User: How does a small protein hold on to a surface that mixes greasy side chains with exposed backbone groups needing hydrogen-bond partners? My target is a bacterial NADP-dependent oxidoreductase domain-containing protein, and I start from a 67-residue minibinder.

Target: MTPDGLRRGVEANLRSLGVDRIDVVNLRMGDRGHTDASVAEPLETLLALRDEGLIRHLGVSNVSAEQVAEARTIAPIACVQNMYNVAARDDDPLVDACAEAGIAYVPFFPVGGFRPVTAERMDAIAARHDATVPQVALAWLLARSPNILPIPGTGSLAHLAENVAAGGLRLTDAELASLA

Starting binder: MITRVIIKNPQPSPGVKANEVIVLTYDDDKDEGSVEIAPINNLDKVRSSSKSPPSEQQKRIIRELAQ

Computed backbone of the complex, before any changes:
């Protein structure tokens, strides 16, 4: 995305929202897969929009820990939005680093497609709680780190997340360890 | 008191379409946090949501982002 494209997009978003400033705008790296490209040029464009008062905070999305570190040398980073759940653990170190830094971690991932051993453990936990596997997956995310703000996924996951909040589903330490 | 934070991803991502925003809300009276996805031009038409008792760090994060 070009600098002019980013600016025009933010300006259009402001009009659609009817606001003078967006609280957080995320820079997403790559269209479909990961990229090793530097965040510097596009992030500096968003930083200029922040300096103009159109954006309050900056975040990054679909980024490696290395790209987060680069971004933080350029601007304060308020959140990281990456793929992460009980079956996709590559970001474990980044989740912990963000927690120490006070950076929100905003995970996304469709629930399902677990390997057989993980699926069996999830089924057993769900049965013990009279819950569904998606509810267990969300409860795991909420227990994993205090800085996690899980994005509600498809309609099914969104409803299950509400049920977790309403029902107070709490995984035991043994259950969390079995999914570690 | 209700704190609300709007997050925009300029490009679509898994789970969030190009015309959508993520809305973080903390309701101090209920001690309840929520994460919602809604169309940018009609925030009342929430497509999906999650609610949870927030951690202290989550409350601090939401409040800081709202400033």
């Amino acid at each position: 995305m070009t600098p002019d494209g980013l600016r025009r997009g933010v300006e259009a978003n402001l009009r659609s929202l009817g606001v003078d400033r967006i609280d957080v705008v995320n820079l997403r790296m790559g269209d479909r897969g990961h990229t090793d490209a530097s965040v510097a040029e596009p992030l500096e464009t968003l930083l200029a929009l922040r300096d103009e008062g159109l954006i309050r905070h900056l975040g990054v999305s679909n980024v490696s820990a290395e790209q987060v570190a680069e971004a933080r040398t350029i601007a304060p980073i308020a959140c990281v939005q990456n793929m992460y759940n009980v079956a996709a653990r590559d970001d474990d170190p980044l989740v912990d680093a963000c927690a120490e830094a006070g950076i929100a971690y905003v995970p996304f991932f469709p629930v399902g497609g677990f390997r057989p051993v993980t699926a069996e453990r999830m089924d057993a936990i769900a049965a013990r709680h009279d819950a569904t596997v998606p509810q267990v997956a969300l409860a795991w995310l909420l227990a994993r780190s205090p800085n996690i703000l899980p994005i509600p996924g498809t309609g099914s996951l969104a409803h299950l997340a509400e049920n977790v909040a309403a029902g107070g589903l709490r995984l035991t330490d043994a259950e969390l360890a079995s999914l570690a | 008191m209700i704190t609300r934070v709007i997050i925009k991803n300029p490009q679509p991502s898994p789970g969030v379409k190009a015309n959508e925003v993520i809305v973080l809300t903390y309701d101090d009276d209920k001690d309840e946090g929520s994460v919602e996805i809604a169309p940018i031009n009609n925030l009342d038409k929430v497509r999906s949501s999650s609610k949870s008792p927030p951690s202290e760090q989550q409350k601090r994060i939401i409040r800081e982002l709202a400033q």

Advisor: It has to suit both kinds of chemistry, each in its place. Each round compares one swap in the binder with the baseline, the best design so far. All structures and binding outcomes here are computed, and none is measured.

User: Binder Q58, in the helix, rests against target P146 and L149 and hydrogen-bonds to the backbone of I148. How does Q58K compare with the baseline in predicted affinity?

Advisor: It falls far short, so glutamine stays. The variant has no reliably modelled placement on the target. Lysine probably cannot reproduce the amide's hydrogen bond, and its charge may be costly to bury.

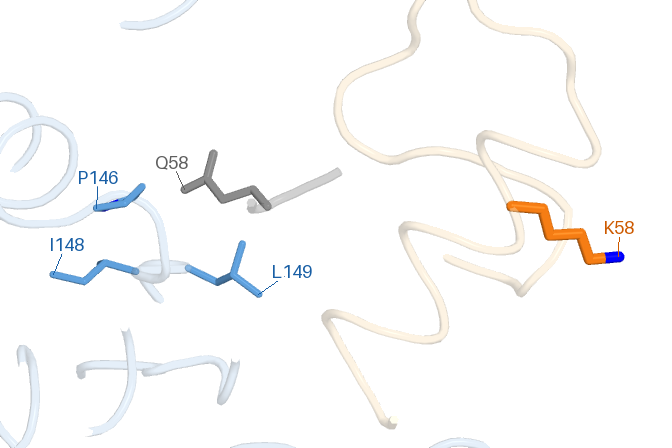
Q58K laid onto the earlier pose, with the old side chain gray, the new one orange, and target P146, I148 and L149 blue. Dashes in these pictures mark polar contacts in a single prediction; only those that persist from model to model count as bonds in the text.

User: Binder S50, on strand 4, touches target A161. Is S50L likely to strengthen binding?

Advisor: Yes, a gain is predicted, and S50L enters the baseline. Leucine keeps A161 and also reaches target P150 and P152, probably covering a nonpolar patch that serine is too small and polar to use.

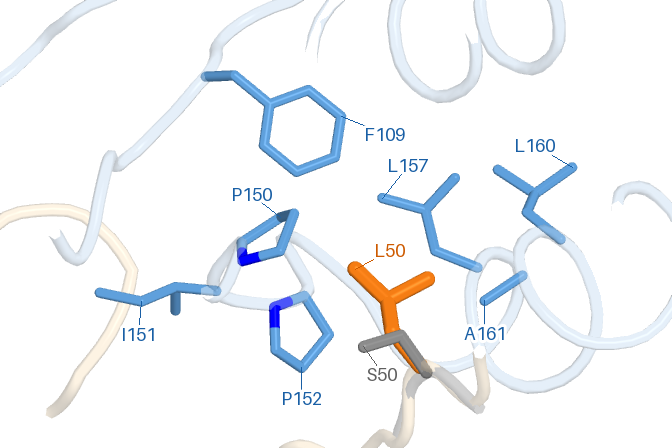
S50L among target residues including P150, P152 and A161.

User: Binder S55, in a loop, hydrogen-bonds to the backbone of target P146. Should I expect S55D to boost binding?

Advisor: No, expect a steep decline, so serine stays. Aspartate finds no lasting contact, and the binder shifts on the target. A hydroxyl can donate a hydrogen bond to a backbone carbonyl while a carboxylate cannot, which likely explains the loss.

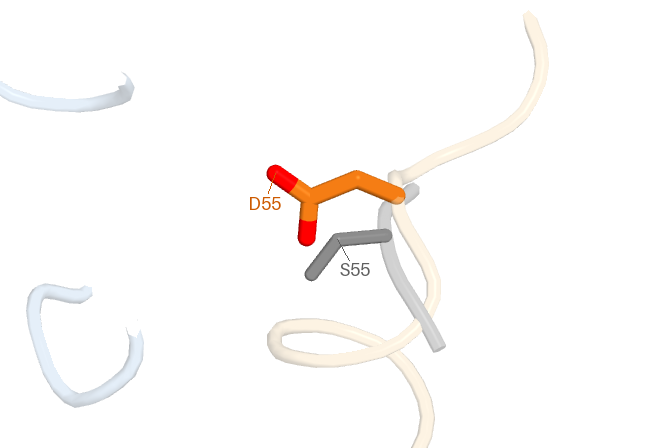
S55D, with the old binder laid onto the new pose and no target residue near enough to draw.

User: Binder L50 sits against target P150, P152 and A161. Does L50I weaken or strengthen the grip?

Advisor: It strengthens the predicted grip and becomes the baseline. Isoleucine keeps those partners and adds target L138. The two side chains are the same size, so branching nearer the backbone seems to fit this patch better.

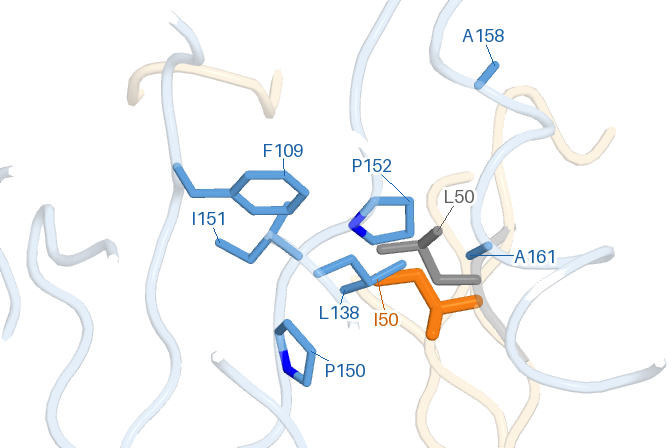
L50I with target L138, P150, P152 and A161 among its neighbors.

User: Binder K8, on strand 1, lies against target N13 and pairs backbone to backbone with V24 and N26. Is K8Y worth it?

Advisor: Probably not; binding is predicted to fall, and lysine stays. Tyrosine keeps those interactions and adds target G9, V10, I22 and V25, while binder P10 gains target M1. The contacts do not explain the decline, and touching more of the target need not help.

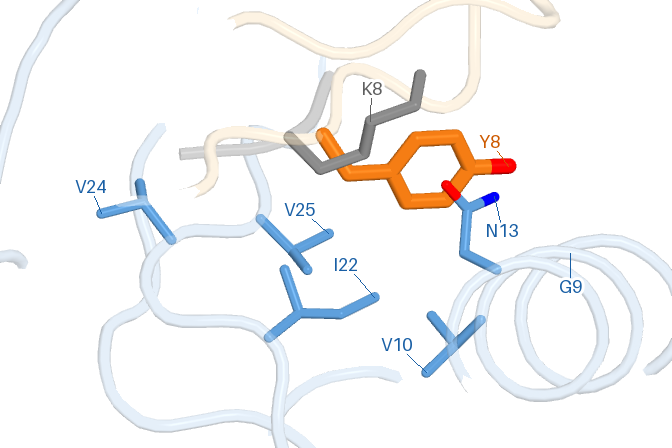
K8Y beside target G9, V10, N13, I22, V24 and V25.

User: Binder I50 nestles against target L138, P150, P152 and A161. Hypothetically, would I50D make binding worse or better?

Advisor: Worse, in the prediction, so isoleucine stays. Aspartate loses those partners and lies near target E162, another negative charge. Contacts rearrange elsewhere too, with binder V35 and I37 losing target L149 and I151, respectively. Lost nonpolar packing and charge repulsion probably both contribute.

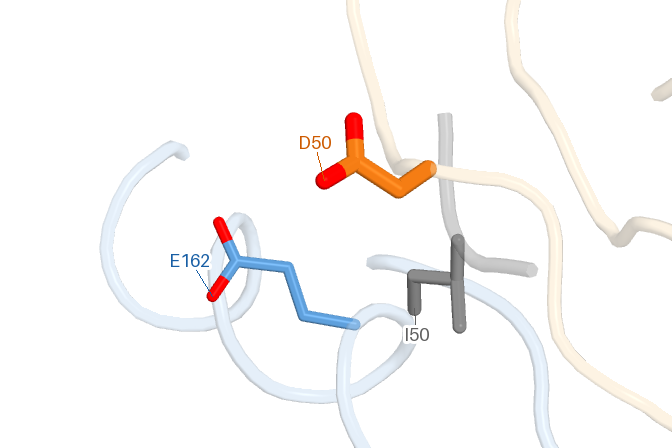
I50D and target E162, with the old binder laid onto the new pose.

User: Binder R4, on strand 1, only grazes target D23. How does R4Y compare with the baseline?

Advisor: Its predicted affinity falls short, so arginine stays. Tyrosine also just brushes D23, and binder S13 loses a hydrogen bond to target Q81. Removing a positive charge near D23 might matter, but the local contacts offer no clear explanation.

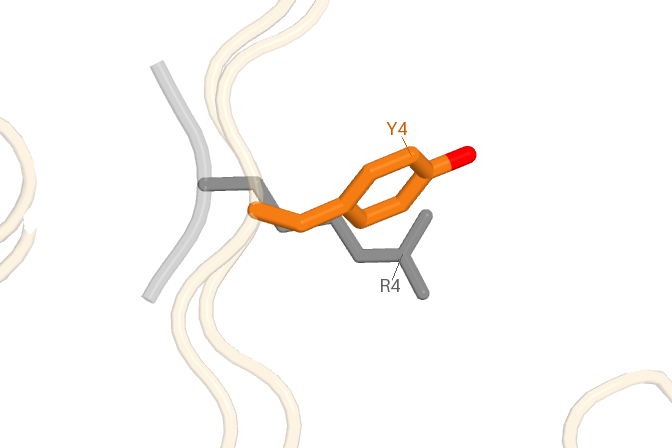
R4Y, with no target residue close enough to show.

User: Binder L43, in a loop, leans on target L17. Is L43I likely to strengthen binding?

Advisor: No, it is predicted to be neutral, and the baseline stands. Isoleucine hardly reaches L17, which suggests that close packing here contributes little.

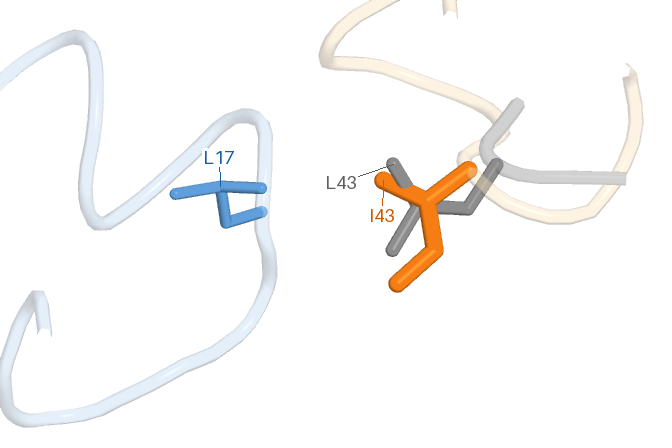
L43I next to target L17.

User: Binder R47, on strand 4, skims target G153, T154 and A158. Should I expect a boost from R47L?

Advisor: No, expect little change, so arginine stays. Leucine makes no consistent contact, and binder L24 and S55 lose their packing against target L149 and P146, respectively. Position 47 appears too peripheral for a greasy side chain to pay off.

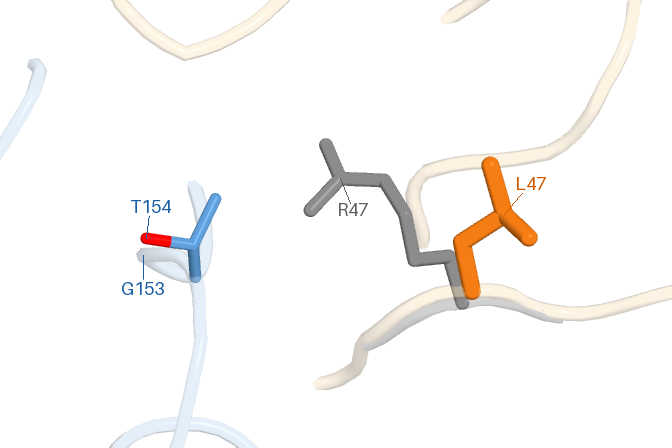
R47L with target G153 and T154.

User: In the current baseline, binder S52 on strand 4 touches target A165. Does S52F weaken or strengthen the grip?

Advisor: It strengthens the modelled grip and joins I50 in the baseline. The ring meets target L142, L149 and G167. Binder V35 gains target P150 and binder K51 gains target V164, although binder L43 leaves target L17 and binder S49 loses its backbone bond to target A158. Covering the leucine pair with a broad nonpolar ring is the likely benefit.

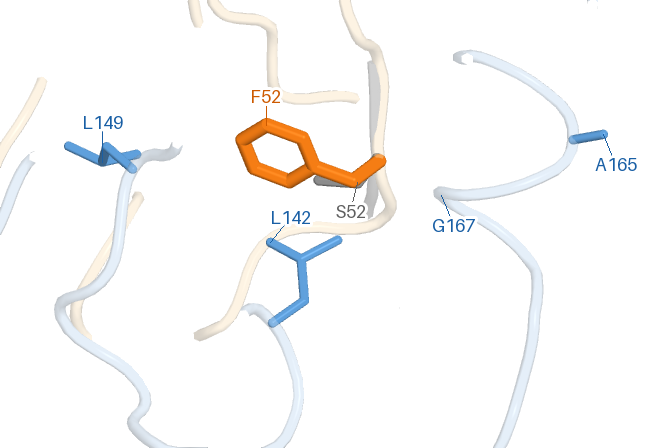
S52F with target L142, L149, A165 and G167.

User: Binder I6, on strand 1, contacts target L17, and its backbone hydrogen-bonds to D23 and V24. Is I6V worth it?

Advisor: Not for binding; no real change is expected, and isoleucine stays. Valine preserves those interactions, though binder K51 and F52 slip away from target V164 and G167, respectively. The smaller branched residue apparently supports the strand pairing just as well.

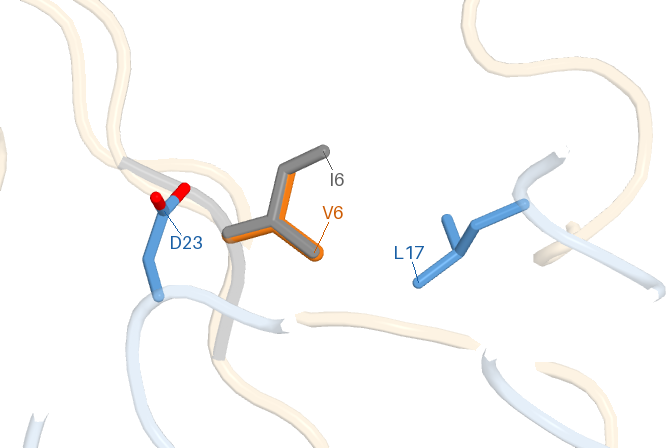
I6V beside target L17 and D23.

User: Binder S48, on strand 4, rests on target P152 and hydrogen-bonds to its backbone. Would S48A make binding worse or better?

Advisor: Neither, as predicted for this round, so serine stays. Alanine still touches P152 but gives up the hydrogen bond. That bond may be worth little more than the bonds to water it replaces.

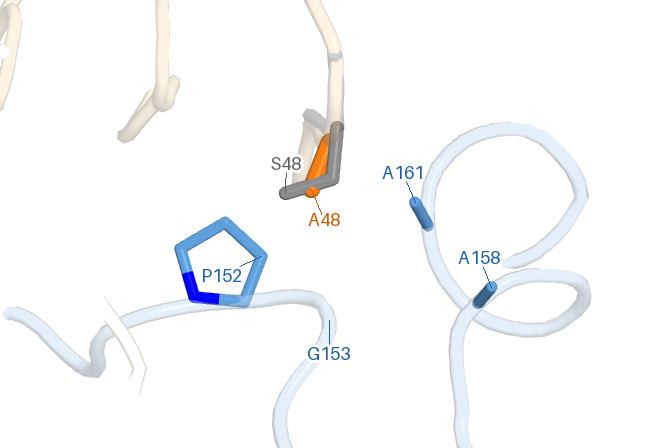
S48A with target P152, G153, A158 and A161.

User: Binder S13, in a loop, contacts target R28 and hydrogen-bonds to Q81. How does S13T compare with the baseline?

Advisor: It closely matches it in predicted affinity and is not carried forward. Threonine trades both partners for target F108, and among other adjustments the backbone of binder A66 bonds to target R56. Gains and losses may cancel.

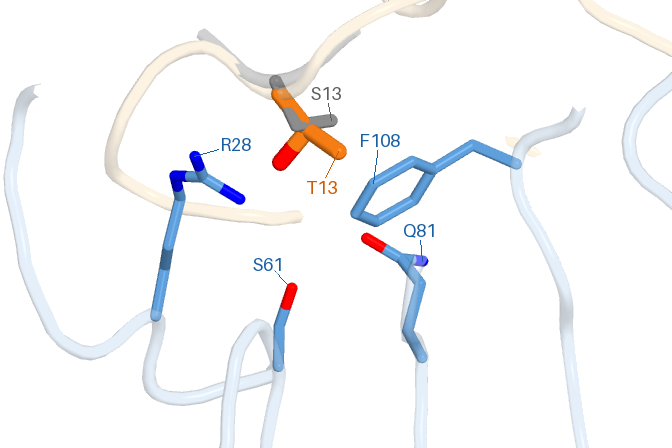
S13T with target R28, S61, Q81 and F108.

User: Binder K8 still touches target N13 and pairs with the backbone of V24 and N26. Is K8R likely to strengthen binding?

Advisor: No, the prediction is neutral, and lysine remains. Arginine keeps those interactions and adds a hydrogen bond to N13. Set beside tyrosine, this suggests that a flexible, positive side chain suits the position, with little to gain from the extra bond.

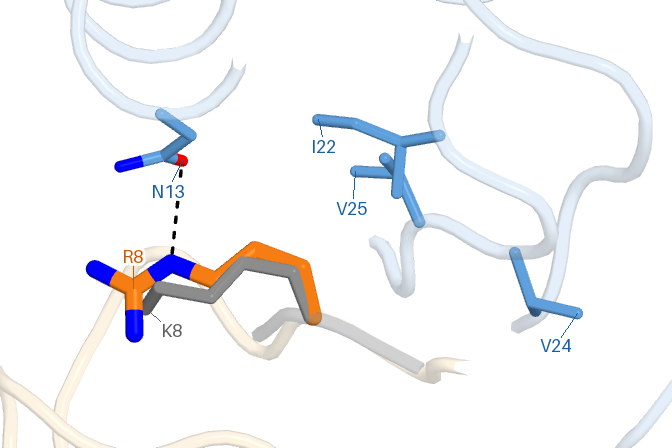
K8R near target N13, I22, V24 and V25.

User: Binder I40, in a loop, lies across target N13, S16 and L17. Should I expect I40Q to boost binding?

Advisor: No, expect about the same, so isoleucine stays. Glutamine hydrogen-bonds to N13 and S16 while resting against S16 and L17. This partly polar patch seems to accept either chemistry.

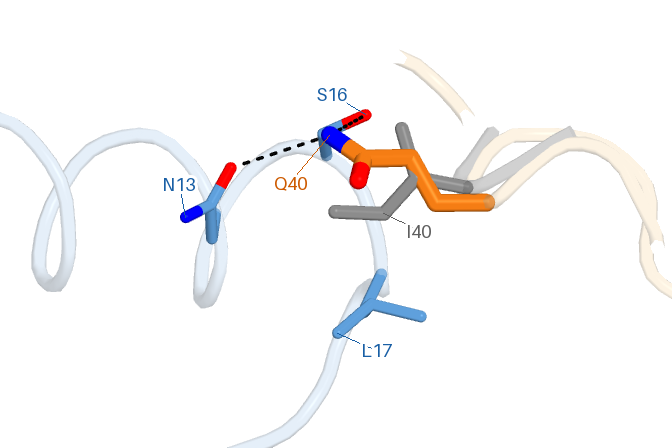
I40Q with target N13, S16 and L17.

User: Binder K51, on strand 4, leans against target V164. Does K51Y weaken or strengthen the grip?

Advisor: Neither; the predicted grip is essentially unchanged, and lysine stays. Tyrosine touches the same valine, and binder L43 regains target L17. The ring finds no new partner, which may be why its bulk adds nothing.

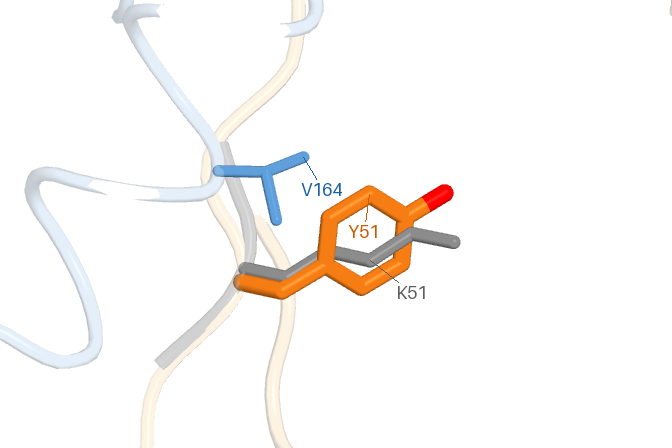
K51Y beside target V164.

User: Which design comes out best overall?

Advisor: The one carrying S50I, reached by way of leucine, and S52F. It is predicted to bind far better than the start, with a confidently modelled interface.

Final binder: MITRVIIKNPQPSPGVKANEVIVLTYDDDKDEGSVEIAPINNLDKVRSSIKFPPSEQQKRIIRELAQ

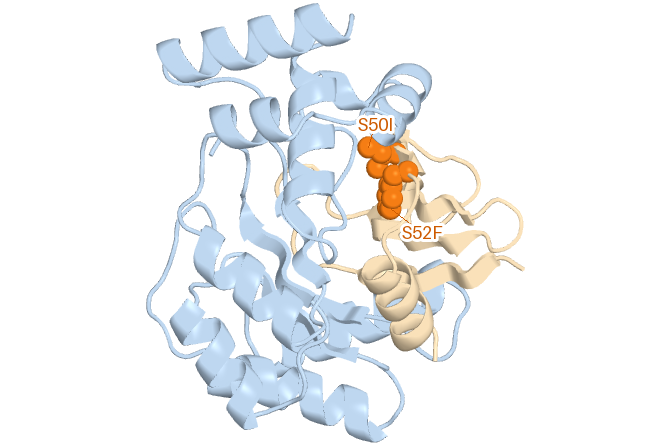
The whole final complex, with the target pale blue, the binder pale orange, and the side chains changed by S50I and S52F as orange spheres.

User: What does this target want from a binder?

Advisor: The predictions favor nonpolar side chains where strand 4 faces nonpolar target surface. Binder position 50 does best with isoleucine, against target L138 and P152, and position 52 prefers phenylalanine to serine, against target L142 and L149.

They also favor neutral hydrogen-bond donors at binder S55 and Q58, which meet the target backbone at P146 and I148. On strand 1, binder positions 6 and 8 pair with the backbone of target V24 and N26, accepting isoleucine or valine at 6 and lysine or arginine at 8. Binder V35, I37, I61 and L65 supply further modelled packing, though no swap tests them.

The changes to avoid, on these predictions, are lysine at binder position 58, aspartate at 55 or 50, and tyrosine at 4 or 8. The swaps tried at 13, 40, 43, 47, 48 and 51 make little difference, so an added ring or hydrogen bond is not enough by itself to raise predicted affinity.